User: The target is ComE operon protein 1 from Eubacteriales.

Target sequence: MPGSDPSEDLSSSPEESPKININTATKEDLLTLKGINISLAKKIIAYRESEGPFEKIEDLMNVYGIDERIFNRIKDDICV

Starting minibinder: QNELEYDVSDEAFIYGYKIVIDYKKRYNIKGLNSAARAAIRREVYRKLREILGDSEEAIRDLLAILA

Modelled complex:
Amino acid sequence: MPGSDPSEDLSSSPEESPKININTATKEDLLTLKGINISLAKKIIAYRESEGPFEKIEDLMNVYGIDERIFNRIKDDICV
Amino acid sequence: QNELEYDVSDEAFIYGYKIVIDYKKRYNIKGLNSAARAAIRREVYRKLREILGDSEEAIRDLLAILA
Repeated sequence: MPGSDPSEDLSSSPEESPKININTATKEDLLTLKGINISLAKKIIAYRESEGPFEKIEDLMNVYGIDERIFNRIKDDICV
Repeated sequence: QNELEYDVSDEAFIYGYKIVIDYKKRYNIKGLNSAARAAIRREVYRKLREILGDSEEAIRDLLAILA
């Protein structure tokens, strides 16, 4: 369909839904994520300030209190 | 920061976290007997009280990391 093929459609993946960058997110940003309470939000920030920035989103499970169940609920809403 | 959150600044919480991680890395907690682990836990609790004051919820969160 002519109207469905912009000149950059093969490489237009960056126009995804807004995601929360877990390396730069504020505590308030993190609180919008499902299953993330104030305790976990503060520990995420403390982890990245102490252990260094997250290298991949799966590294979020290194944060005490974040398990696979919580991660699977939010993985599509976060990035690094 | 806000009345509706943990009653502890983000800076204080991060500082407390770093103390706990330092103890966890410095001591082989898994290799210690229960009395030694309890002694380390008491000392870390005391340090966290100095930093976080009466914010017991935040202190418990950070102490759980030592487990």

Expert: All structures and binding effects here are computed predictions, not experimental measurements.

User: The first trial gives the binder alanine in place of both Phe13 and Lys18, and asparagine in place of Asp61. What happens?

Expert: The modelled interaction gets much weaker. Originally, Phe13 lies against target Lys42, Lys43 and Ala46, Lys18 meets target Ser50, and Asp61 hydrogen-bonds to target Ser39. The variant cannot be placed reliably, and no single substitution can be blamed.

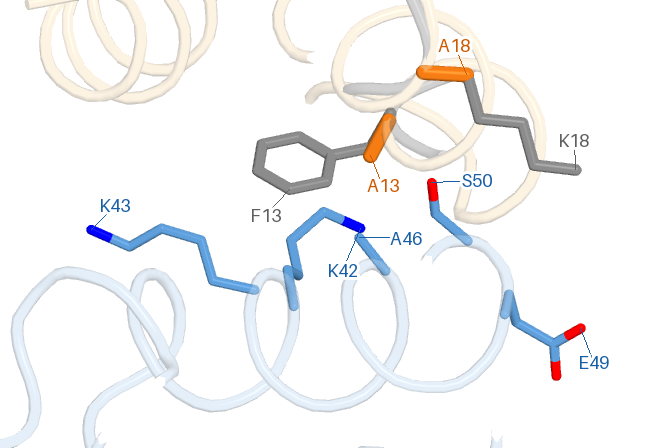
Alanine in place of Phe13 and Lys18, overlaid on the earlier pose by target Lys42, Lys43 and Ser50, with old side chains gray, new ones orange and target residues blue. Dashes in these pictures mark polar contacts in a single prediction; the text counts only contacts that most of the models share.

User: What about tryptophan in place of Ile14?

Expert: It is a far poorer predicted binder. Ile14, in the binder's first helix, fits against target Ala46 and Glu49. Tryptophan leaves the docking uncertain, perhaps because it is too bulky.

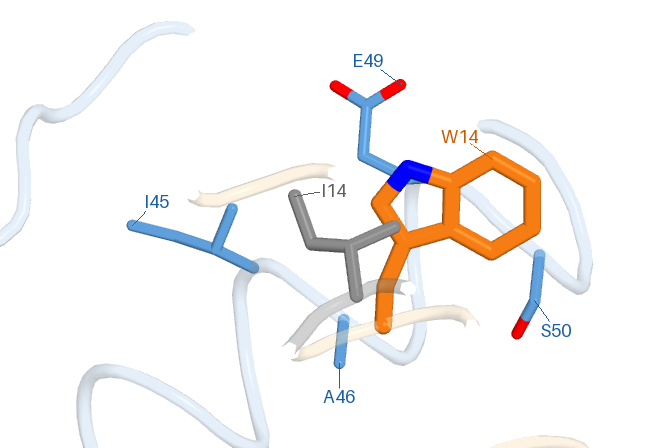
Tryptophan in place of Ile14, near target Ala46 and Glu49.

User: And leucine in place of Tyr17?

Expert: Predicted binding weakens sharply. Tyr17 covers target Ala46, Tyr47 and Ser50. With leucine no dependable arrangement emerges, suggesting that this patch needs a broad ring.

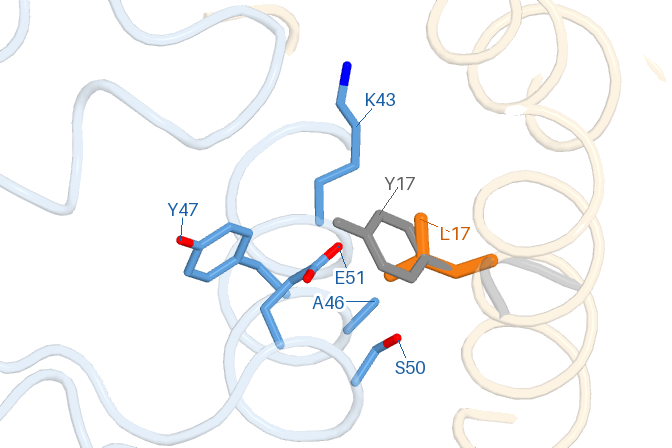
Leucine in place of Tyr17, overlaid on the earlier pose by target Ala46, Tyr47 and Ser50.

User: Lysine in place of Glu5, leucine in place of Lys24 and valine in place of Ile65?

Expert: Together they make a much poorer predicted binder, with no trustworthy placement. Lys24 and Ile65 originally touch target Tyr64, while Glu5 grazes target Lys27, Leu31 and Ile38. Charge repulsion or lost packing could contribute.

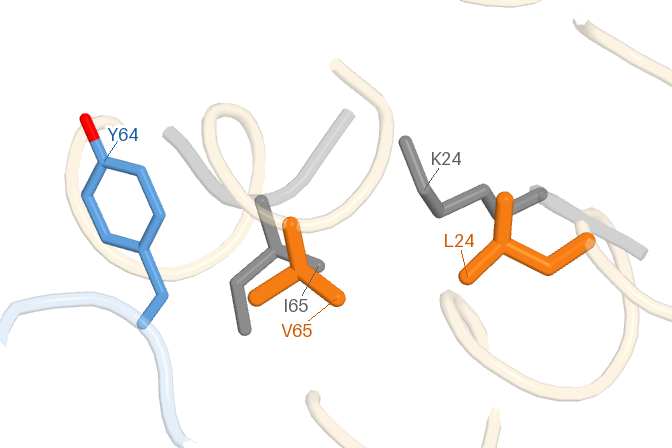
Valine in place of Ile65 and leucine in place of Lys24, near target Tyr64.

User: Glutamine in place of Tyr6, glutamate in place of Asp10 and histidine in place of Ile14?

Expert: The modelled interaction is far weaker, and its geometry unclear. This trial disturbs Tyr6's packing against target Ile38, Ser39 and Lys42, Asp10's salt bridges to target Lys27 and Lys42, and Ile14's contacts, so their shares are unknown.

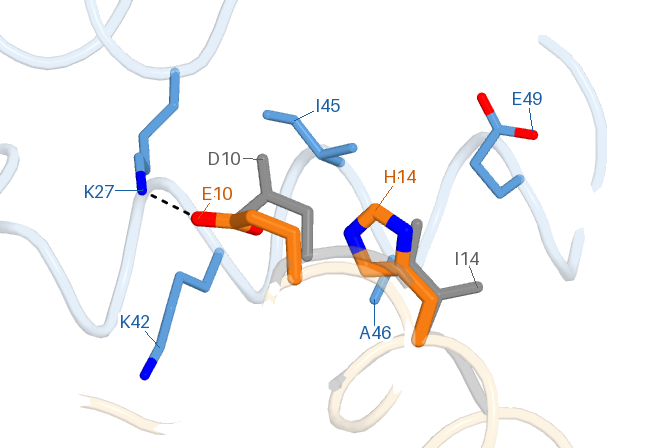
Histidine in place of Ile14 and glutamate in place of Asp10, near target Lys27, Lys42 and Glu49.

User: How does phenylalanine in place of Tyr17 fare?

Expert: It is a poorer predicted binder. The ring still meets target Ala46, Tyr47 and Ser50, so the hydroxyl seems useful, although the contacts do not show why.

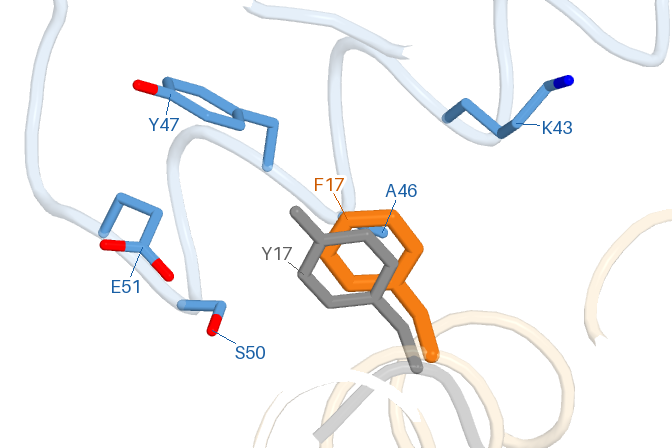
Phenylalanine in place of Tyr17, near target Ala46, Tyr47 and Ser50.

User: Glutamate in place of Phe13?

Expert: The modelled interaction gets much weaker, with no settled binding position. An acid might seem suited to target Lys42 and Lys43, but the ring probably serves to cover their hydrocarbon stems and neighbouring Ala46.

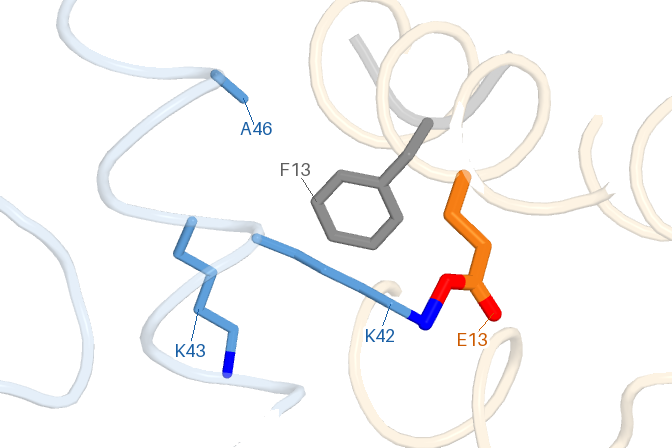
Glutamate in place of Phe13, near target Lys42, Lys43 and Ala46.

User: And aspartate in place of Phe13?

Expert: This too is a far poorer predicted binder that cannot be docked reliably. The shorter acid presumably also fails to replace the ring's nonpolar surface.

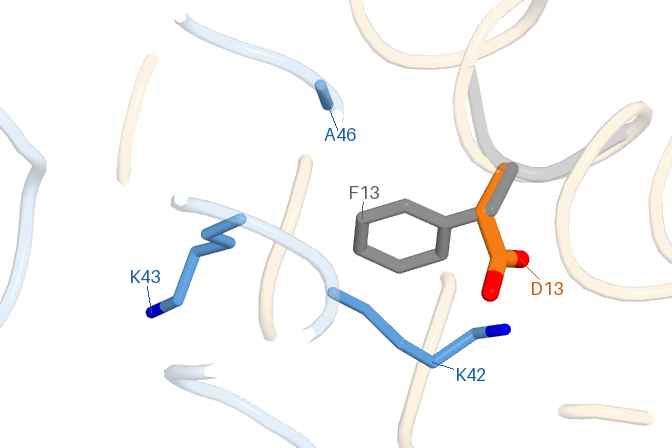
Aspartate in place of Phe13, overlaid on the earlier pose by target Lys42, Lys43 and Ala46.

User: Asparagine in place of Asp10, with leucine in place of Phe13?

Expert: Predicted binding is much weaker, and the new contacts are uncertain. The binder gives up both the charge that pairs with target Lys27 and Lys42 and the adjacent ring, and either loss could matter.

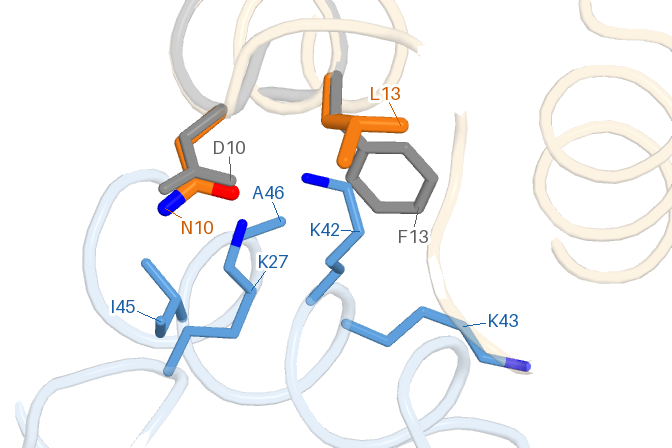
Asparagine in place of Asp10 and leucine in place of Phe13, overlaid on the earlier pose by target Lys27 and Lys42.

User: Asparagine in place of Glu5, isoleucine in place of Tyr6 and leucine in place of Phe13?

Expert: The result is a far poorer predicted binder, without a credible fit. Both rings that lean on target Lys42 disappear, which may explain it, though no substitution is isolated.

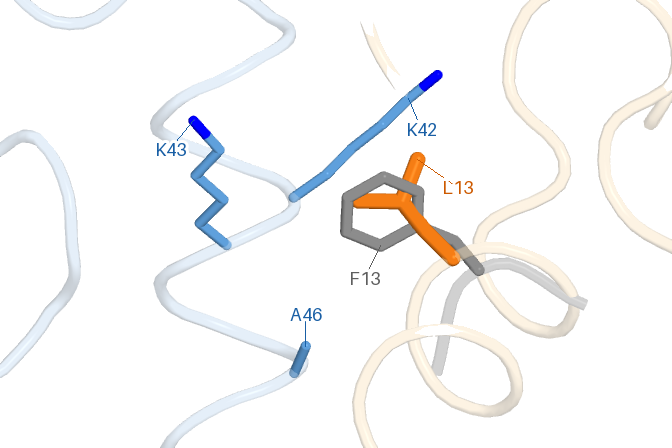
Leucine in place of Phe13, near target Lys42, Lys43 and Ala46.

User: Tyrosine in place of Phe13, with arginine in place of Lys18?

Expert: The modelled interaction gets stronger, and this replaces the starting design as the running best. Tyr13 keeps a ring against target Lys42 and hydrogen-bonds to target Lys43. Arg18 retains contact with target Ser50, adding hydrogen bonds to it and the Glu49 backbone. Elsewhere, binder Ile65 gains target Lys43, while binder Tyr6 loses target Ser39. Either substitution could supply the benefit.

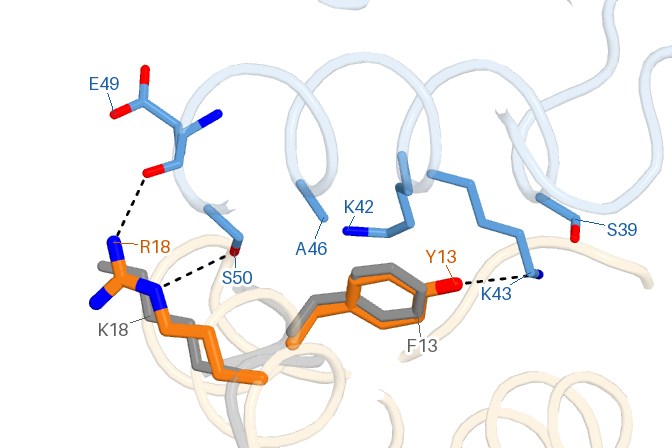
Tyrosine in place of Phe13 and arginine in place of Lys18, near target Lys42, Lys43, Glu49 and Ser50.

User: On that design, tyrosine in place of Ile21?

Expert: Predicted binding weakens. Ile21 only brushes target Glu51, and tyrosine merely skims target Glu51 and Tyr64. These faint contacts do not explain the decline.

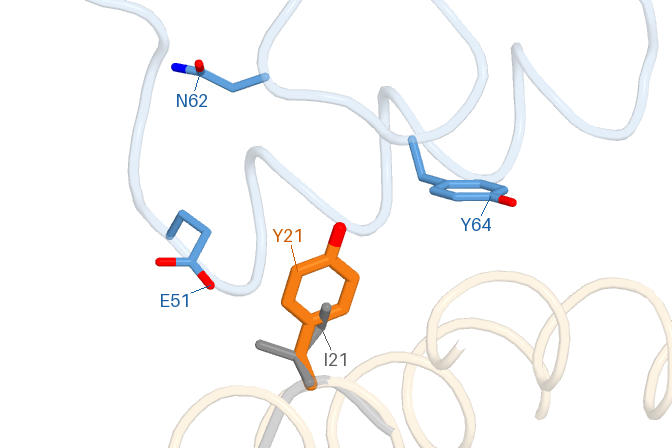
Tyrosine in place of Ile21, near target Glu51 and Tyr64.

User: Asparagine in place of Tyr17 and serine in place of Ile65?

Expert: That gives a much poorer predicted binder with unresolved placement. Small polar side chains probably cannot replace Tyr17's ring or Ile65's packing against target Lys43 and Tyr64.

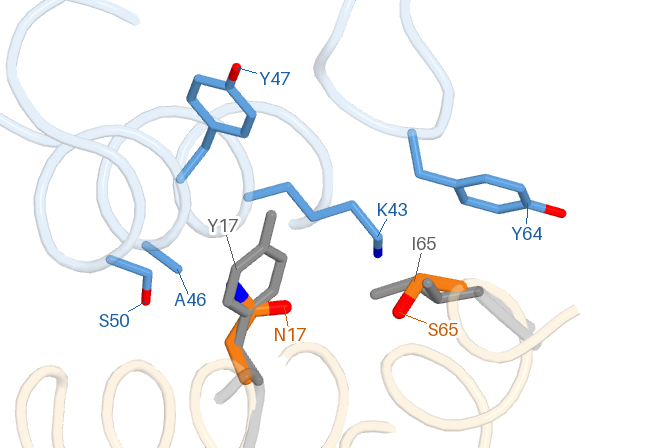
Asparagine in place of Tyr17 and serine in place of Ile65, near target Lys43, Tyr47 and Tyr64.

User: What about asparagine in place of Tyr17 alone?

Expert: The modelled interaction is again far weaker. Asparagine reaches target Ala46 but loses Tyr47 and Ser50, supporting the idea that the ring's coverage matters.

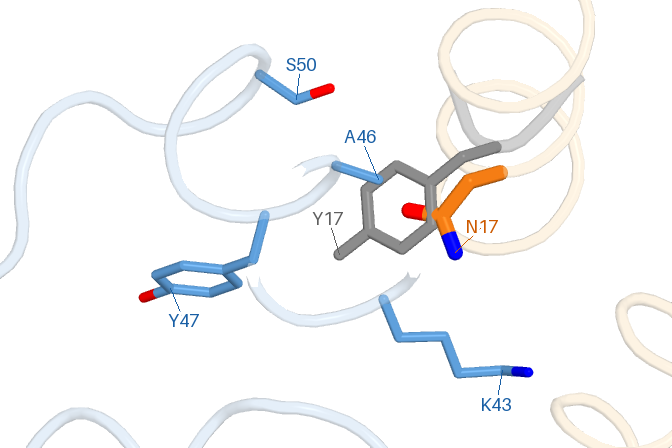
Asparagine in place of Tyr17, near target Ala46, Tyr47 and Ser50.

User: Lysine in place of Ile14?

Expert: It makes a poorer predicted binder. Lysine forms a salt bridge with target Glu49 but gives up target Ala46, so the charge pair apparently does not repay the lost nonpolar contact.

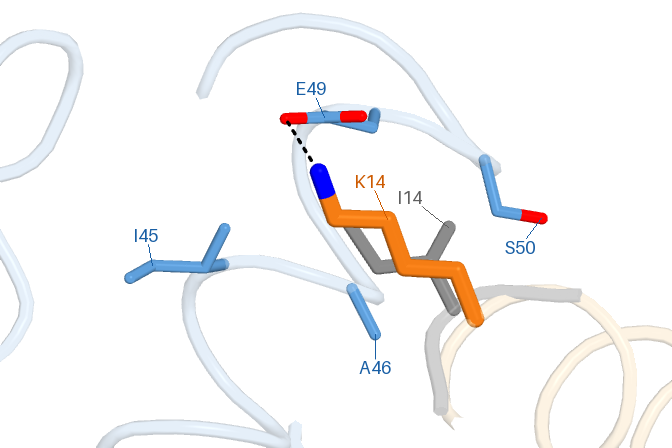
Lysine in place of Ile14, near target Ala46 and Glu49.

User: Aspartate in place of Glu5, methionine in place of Ile21 and proline in place of Ala64?

Expert: This is a better predicted binder and becomes the running best. Where Glu5 only grazes target Ile38, Asp5 forms salt bridges with target Lys27 and Lys42. Pro64, in the third helix, rests against target Tyr64, whereas alanine has no steady partner. Met21, like isoleucine, hardly reaches target Glu51. Binder Asp61 also gains a backbone hydrogen bond with target Lys43. The credit cannot be divided.

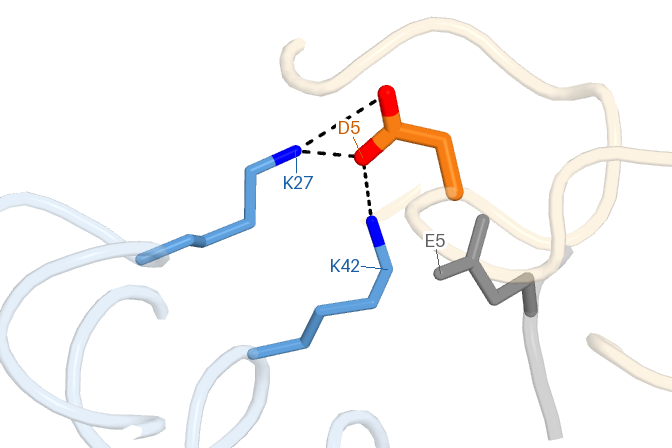
Aspartate in place of Glu5 near target Lys27 and Lys42, with the old binder overlaid on the new pose.

User: Proline in place of Asn2?

Expert: The modelled interaction gets stronger, so proline joins the running best. Neither residue steadily touches the target. Binder Asp5 gains contact with target Ile38, while Tyr13 loses its hydrogen bond to target Lys43. Proline may act indirectly by stiffening the binder's opening loop.

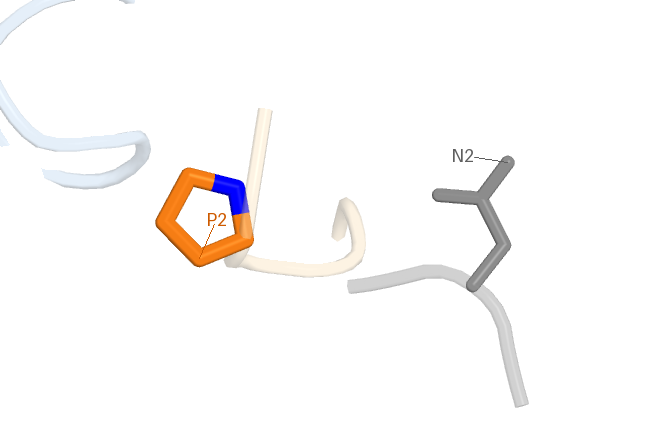
Proline in place of Asn2, with the old binder overlaid on the new pose and no target residue close enough to draw.

User: Phenylalanine in place of Leu4, serine in place of Asp5 and valine in place of Ile14?

Expert: Predicted binding gets weaker. Position 4 still just brushes target Ile38, serine loses the salt bridges to target Lys27 and Lys42, and valine keeps target Ala46 but loses Glu49. Binder Glu3 also loses its hydrogen bond to the target's Ile38 backbone. Any of these losses could contribute.

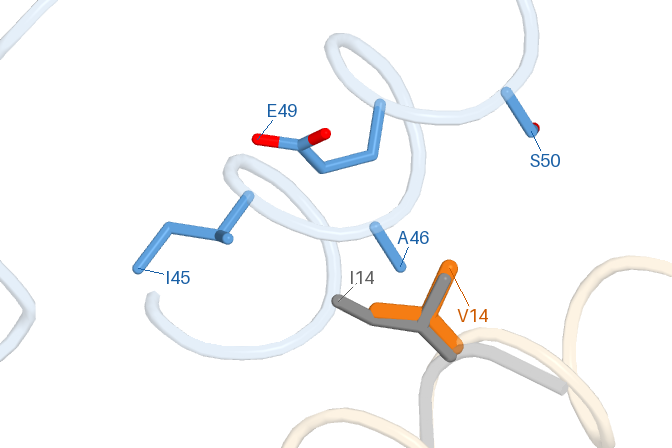
Valine in place of Ile14, near target Ala46 and Glu49.

User: Which design is best overall, and what does this target want?

Expert: The best carries Pro2, Asp5, Tyr13, Arg18, Met21 and Pro64. It is a far better predicted binder than the start, with a confidently modelled interface.

Final sequence: QPELDYDVSDEAYIYGYRIVMDYKKRYNIKGLNSAARAAIRREVYRKLREILGDSEEAIRDLLPILA

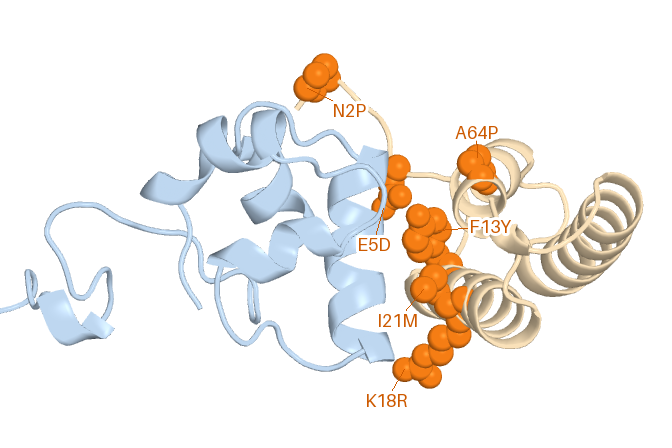
The final complex, with the target pale blue, the binder pale orange and side chains that differ from the start as orange spheres.

The predictions favor a binder helix that covers the target around Ala46 with an aromatic ring at 13, isoleucine at 14 and tyrosine at 17. Around this core, on evidence from combined substitutions, they favor aspartates at 5 and 10 for target Lys27 and Lys42, tyrosine at 6 for target Ile38, arginine at 18 for target Glu49 and Ser50, aspartate at 61 for target Ser39 and Lys43, and nonpolar residues at 64 and 65 for target Tyr64. Proline at 2 helps without steady contact. They disfavor acids at 13, tryptophan or lysine at 14, tyrosine at 21, and removing the hydroxyl or especially the ring at 17.